# Nanobody design against a tRNA ligase C-terminal domain protein

The target is a His/Gly/Thr/Pro-type tRNA ligase C-terminal domain-containing protein from Gammaproteobacteria.

Target sequence: MLPEWIHPLPVAIATVDESVINYADTLVDLLRLADLHVLTDHSNSSVARKIKRFHQMKIPNILLVGEQEMKTHQVALRRGKSVTTIEKTKLVEQLLAYRNV

Starting nanobody, numbered sequentially along the chain: EVQLVESGGGLVQPGGSLRLSCAASGRTYNIVIMGWYRQAPGKGRELVAGIIAAGGRTGYADSVKGRFTISRDNAKNTLYLQMNSLRPEDTAVYYCAFLVVFDDDGVLSLRVYWGQGTLVTVSS

Backbone model:
């Protein structure tokens, strides 16, 4: 489990459609193994609506997963207006690097 | 697999200094967190200091803040612990640990690797 000093930020994951849910769940499983607080939206709502809901909930880290991300073994990380593409094996360390105080 | 080897322990007088090293070999990419832990006789293993691989943010146990400094050399996959102003209560076996992400054919996992430990004795 994570050391107490880390205090990881919550993360949400939004899937484009049902074809990527299994891939997204491998990421959710990894994040939960790393003791991060993960929220998911696998509903049939549009990605834009999922992002809006997570922004309204004040979630600082929003992961976007579509078919392109699945094929390339990546995930898109949205923080505010900024979007960064991250390799799936670098996701945990990158999320832990951020700290809002 | 990842192999960790600590060095630099020994006998030192109170107020003295030691520098511990932890050399990592094997599959050392995708390291998430590196840390130093210690275990005194009759006690559980406790965190001393940690560092996050991305961005290098560090954390320390309250008992060592201001006296110990964790650092790393990415090129050598080596983790260090500079221990200053040592006290008898710092006497323990010190272990390094790495948290590593593995991708085994799409199955992602986290594994913790431990070194064998190096003894630090602080005594007059």
């Amino acid at each position: 489990m994570l050391p107490e000093w880390i205090h990881p930020l919550p993360v949400a994951i939004a899937t484009v459609d049902e074809s990527v849910i299994n891939y997204a769940d491998t990421l959710v499983d990894l994040l939960r193994l790393a003791d991060l607080h993960v929220l998911t939206d696998h509903s049939n709502s549009s990605v834009a609506r999922k992002i809006k809901r997570f922004h309204q909930m004040k979630i600082p880290n929003i992961l976007l997963v579509g078919e392109q991300e699945m094929k390339t073994h990546q995930v898109a990380l949205r923080r505010g207006k900024s979007v960064t593409t991250i390799e799936k094996t670098k996701l945990v360390e990158q999320l832990l690097a951020y700290r809002n105080v | 697999e990842v192999q960790l080897v600590e060095s630099g322990g020994g006998l030192v007088q109170p107020g003295g200094s030691l520098r511990l090293s932890c050399a990592a070999s094997g599959r050392t990419y995708n390291i998430v967190i590196m840390g130093w832990y210690r275990q005194a006789p009759g006690k559980g293993r406790e965190l001393v200091a940690g560092i996050i691989a991305a961005g290098g943010r560090t954390g320390y146990a309250d008992s060592v803040k201001g006296r110990f400094t964790i650092s790393r050399d990415n090129a050598k996959n080596t983790l260090y612990l500079q221990m200053n102003s040592l006290r008898p209560e710092d006497t323990a076996v010190y272990y390094c640990a790495f948290l590593v992400v593995f991708d085994d054919d799409g199955v992602l996992s986290l594994r913790v690797y431990w070194g064998q430990g190096t003894l630090v004795t602080v005594s007059s």

All structures and binding outcomes here are computational predictions, not measurements.

## The CDR loops and the target's N-terminal loop

The first mutant is I31T+I33L+F102H. Binder I33 packs against target I6 and L96, I31 grazes target E93, and F102 has no steady contact. The mutant is classified as affinity-enhancing in the prediction and becomes the working design.

L33 now lies against target P3, W5 and I6, while T31 and H102 remain peripheral. Binder Y29 gains packing and a backbone hydrogen bond with target K90, and binder A54 reaches target Q94. Leucine may suit the nonpolar N-terminal loop better, but no mutation can be credited alone.

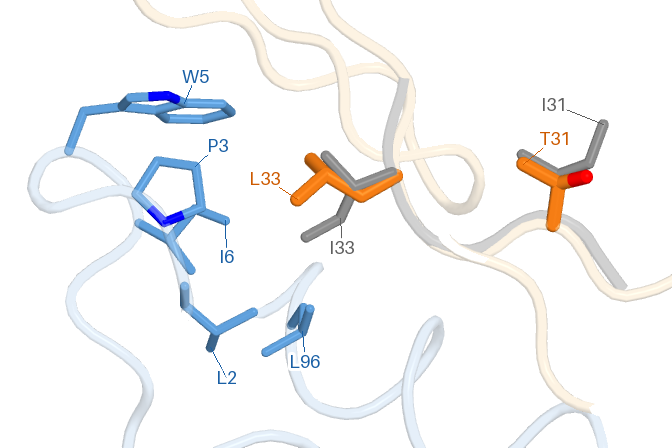
I33L and I31T near target P3, W5, I6 and L96, with old side chains gray, new ones orange and target residues blue. These views use one predicted model apiece and draw its polar contacts as dashes; the text goes by what most predictions agree on, which may be fewer bonds.

R57Y replaces a CDR2 arginine that packs against target W5 and R99, despite sharing the latter's charge, and hydrogen-bonds to the backbone of target I6 and L96. When it is introduced, predicted binding weakens. Y57 touches only target A97, and binder L33 loses target W5. Arginine's reach and hydrogen bonds apparently outweigh the repulsion.

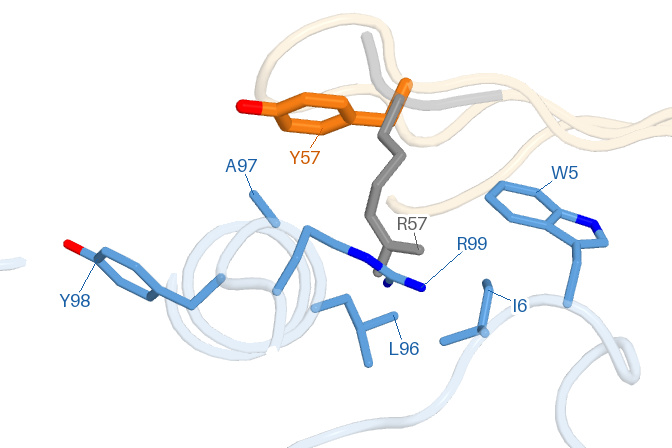
R57Y near target W5, I6, L96, A97 and R99.

G50S adds a side chain where the binder only brushes target W5. It is predicted to make the nanobody bind far worse. No reliable pose emerges, so the cause is uncertain, but there may be little room beside the tryptophan.

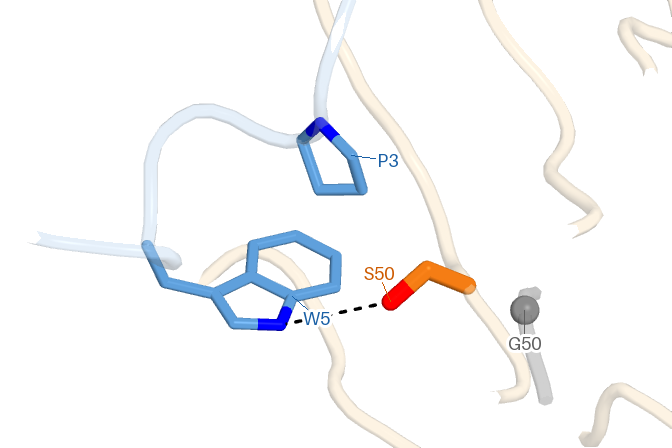
G50S near target P3 and W5.

In N30Q+G50I+S109P, binder N30 starts out hydrogen-bonded to target T89 and K90, G50 skims target W5, and S109 skims target L30 and L33. The predicted classification is strongly affinity-reducing, with no dependable complex. Crowding at position 50 would agree with G50S, though the other mutations may contribute.

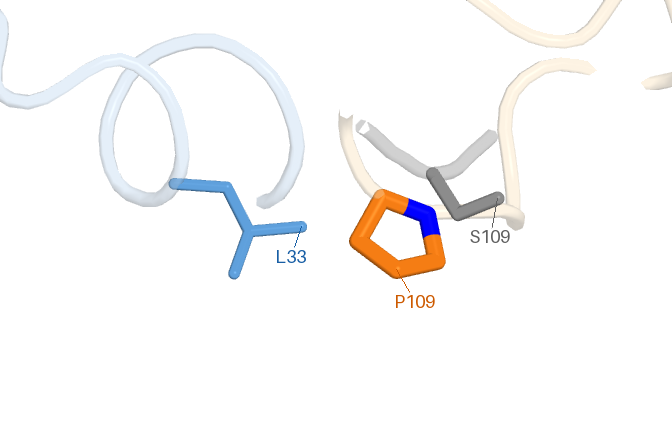
S109P near target L33, laid onto the working design's pose.

R57D reverses the charge beside target R99, replacing the arginine that bonds to the target backbone. With it, modelled binding is greatly weakened and the pose becomes uncertain. Aspartate might attract R99, but it is short and cannot donate those hydrogen bonds. As with tyrosine, losing arginine's contacts seems the likely cost.

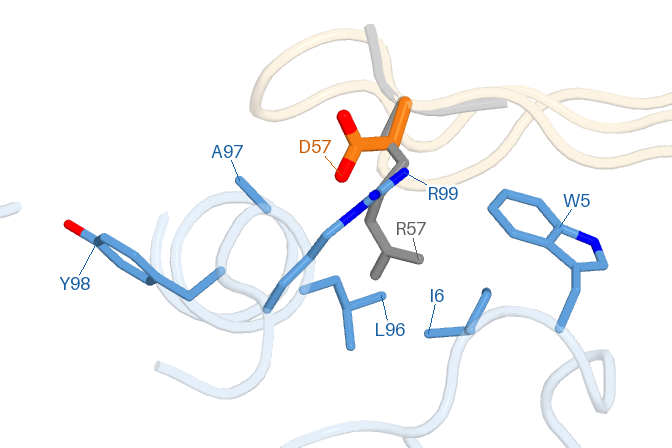
R57D near target W5, I6, L96 and R99, laid onto the working design's pose.

L33V+G59N+S109R changes the binder leucine lying on target P3, W5 and I6, along with G59, which grazes target W5, and S109, at the edge of target L30 and L33. The nanobody is expected to bind much worse, and has no convincing placement. Valine may be too short for the N-terminal loop, but its effect is not isolated.

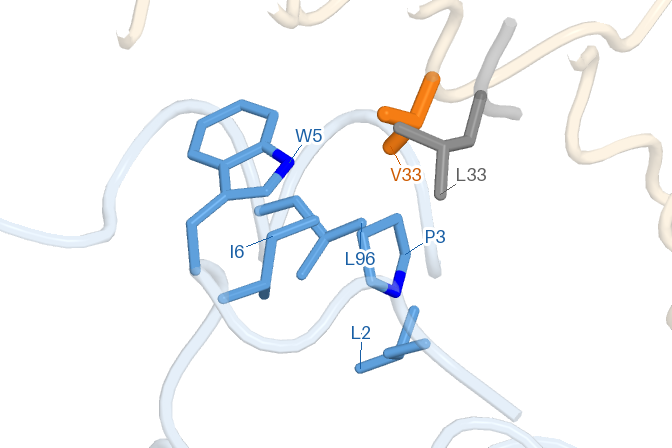
L33V near target P3, W5, I6 and L96.

## CDR3, CDR2 and the target helices

G59F+D103T+S109A alters the same two glancing contacts, binder G59 and S109, and replaces D103, which forms a salt bridge with target K88. The prediction classes it as strongly affinity-reducing, without a settled pose. Threonine cannot preserve the charge pair, and phenylalanine may crowd target W5, so there are several possible causes.

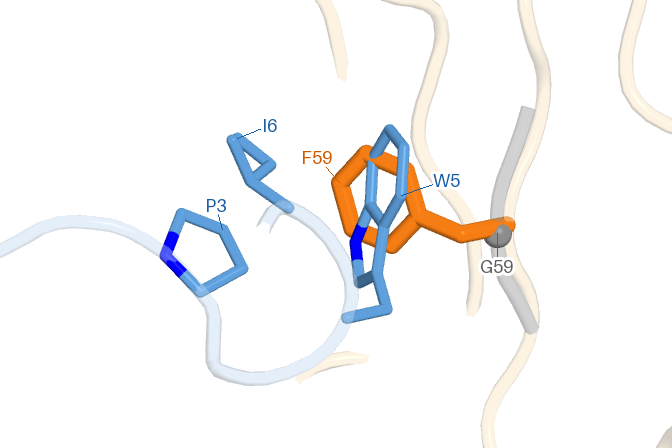
G59F near target P3, W5 and I6, laid onto the working design's pose.

G106P changes a CDR3 glycine in light contact with target T26 and K88. Once it is introduced, predicted binding falls sharply and no trustworthy complex forms. So faint a contact does not explain this. Proline may forbid a backbone shape that the loop needs.

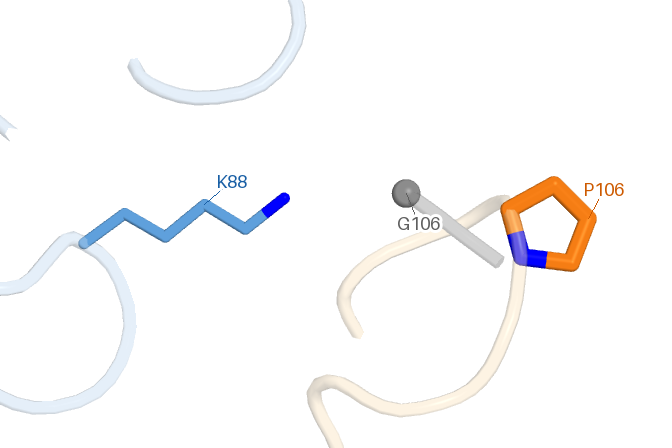
G106P near target K88, laid onto the working design's pose.

A54Y enlarges a CDR2 residue resting against target E93 and Q94. It makes the nanobody bind far worse in the model, which cannot place it reliably. Alanine probably sits too close to the helix for an aromatic ring to fit.

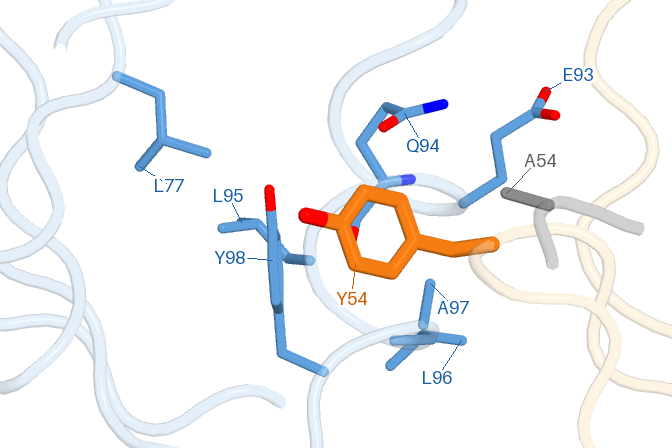
A54Y near target E93, Q94 and A97, laid onto the working design's pose.

L108T replaces a CDR3 leucine packed against target L30 and K88. Its computed classification is strongly affinity-reducing, and the binding mode is unresolved. The shorter, more polar threonine presumably covers less of the target leucine and the lysine's hydrocarbon stem.

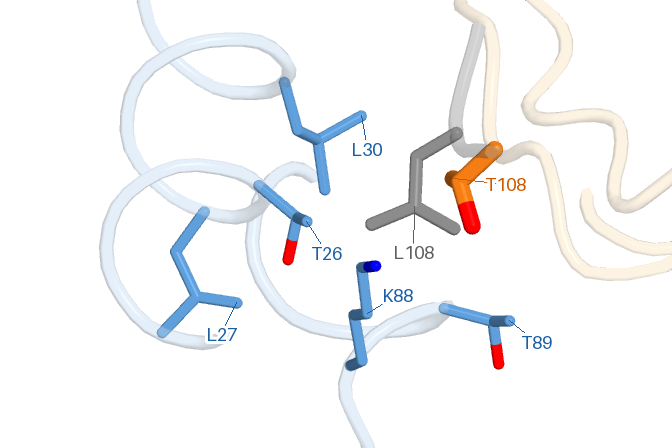
L108T near target T26, L30, K88 and T89.

L33Q+T58Y+V101S involves binder L33, on target P3, W5 and I6; T58, which just reaches target W5; and V101, on target L30 and T89. When these mutations are introduced, expected binding is much weaker, with no credible pose. Making two hydrophobic contacts polar is a plausible cause, although the added tyrosine could also matter.

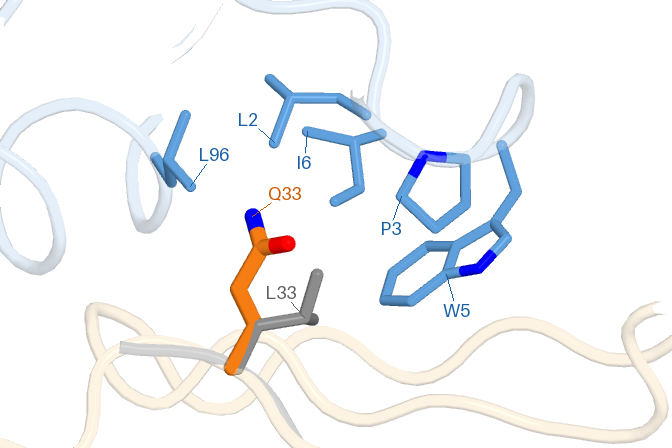
L33Q near target P3, W5, I6 and L96, laid onto the working design's pose.

## Around target K90 and E93

A53S adds a hydroxyl to a CDR2 residue that grazes target E93. The nanobody is predicted to bind better, and the mutation joins the working design. S53 still only grazes E93, so the contacts do not explain the gain. A small polar group may simply suit this charged edge.

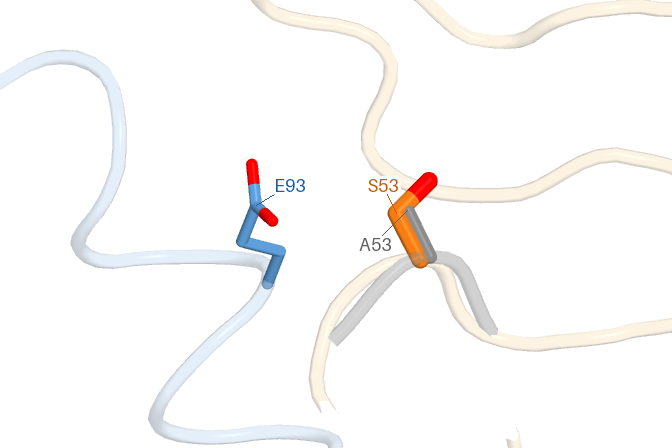
A53S near target E93.

V32F changes a CDR1 valine packed against target V92 and E93. The mutant is classified as strongly affinity-reducing in the model and lacks a reliable pose. The phenyl ring is probably too bulky for the space against this helix.

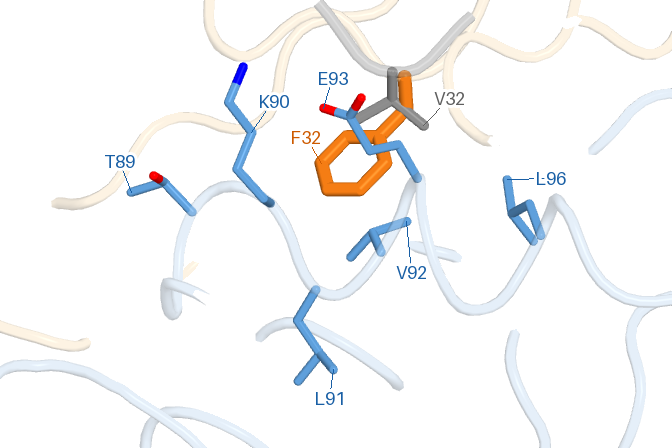
V32F near target K90, V92, E93 and L96, laid onto the working design's pose.

V32G removes that same side chain from its place against target V92 and E93. With this mutation, predicted binding is greatly weakened, again without a clear pose. Glycine gives up the packing and may loosen CDR1. Together, the two mutants suggest a site closely matched to valine's size.

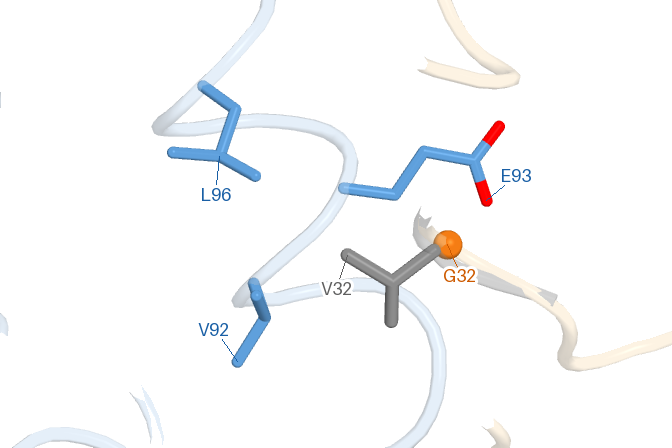
V32G near target V92, E93 and L96.

Y29D replaces a CDR1 tyrosine that packs against target K90 and hydrogen-bonds to it through the backbone. It is expected to make the nanobody bind better and is carried forward. D29 keeps the hydrogen bond and loses the packing. A negative charge near the lysine may help, although no salt bridge appears.

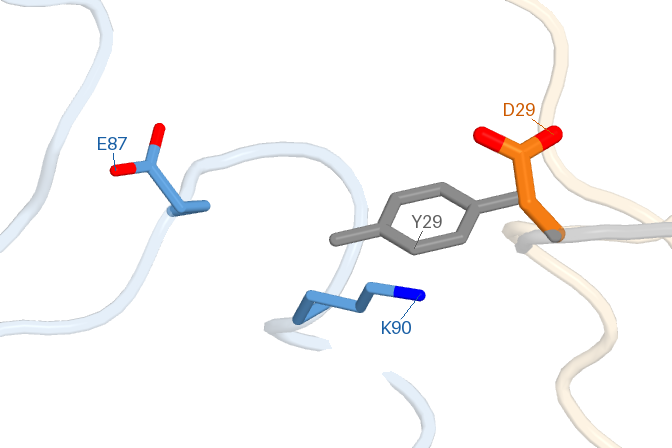
Y29D near target E87 and K90.

## The patch at target L30, L33 and A34

L110K puts a charge in place of a CDR3 leucine covering target L30, L33 and A34. The predicted classification is strongly affinity-reducing, and no dependable complex results. Burying a lysine against this nonpolar patch would probably cost hydration without providing a compensating partner.

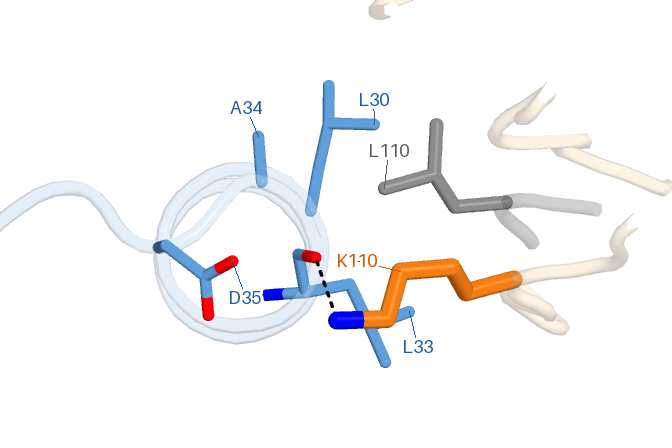
L110K near target L30, L33, A34 and D35.

## What this target wants from a binder

The best design carries Y29D+I31T+I33L+A53S+F102H. It is predicted to bind far better than the starting nanobody, with a confidently modelled interface.

Final sequence: EVQLVESGGGLVQPGGSLRLSCAASGRTDNTVLMGWYRQAPGKGRELVAGIISAGGRTGYADSVKGRFTISRDNAKNTLYLQMNSLRPEDTAVYYCAFLVVHDDDGVLSLRVYWGQGTLVTVSS

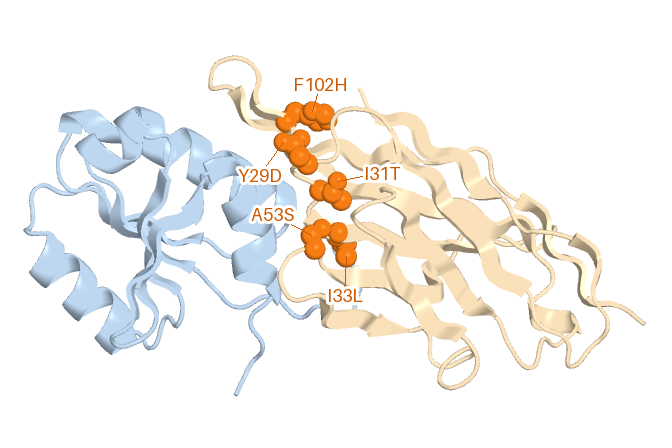
The whole final complex, with the target pale blue, the binder pale orange and side chains that differ from the start as orange spheres.

The predictions favor hydrophobic side chains of moderate size over the target's nonpolar surfaces. Binder L108 and L110 cover the helix around target L30, and binder V32 fits against target V92 and E93, and all three fare poorly with the substitutions tried. Binder L33, I52 and framework L47 cover the patch formed by target P3, W5, I6 and L96, while binder V101 meets target L30 and T89. These four have less direct support, because none was mutated alone.

Among polar contacts, the predictions favor arginine at binder position 57, bonding to the backbone of target I6 and L96 despite the nearby target R99. The best design also retains binder N30 against target T89 and K90 and the salt bridge from binder D103 to target K88, though neither was tested separately. At the edge, aspartate is favored at binder position 29 and serine at 53.

The changes to avoid, on these predictions, are added bulk at binder G50, A54 or V32, loss of the V32 side chain, proline at G106, and polar or charged replacements for L108 and L110.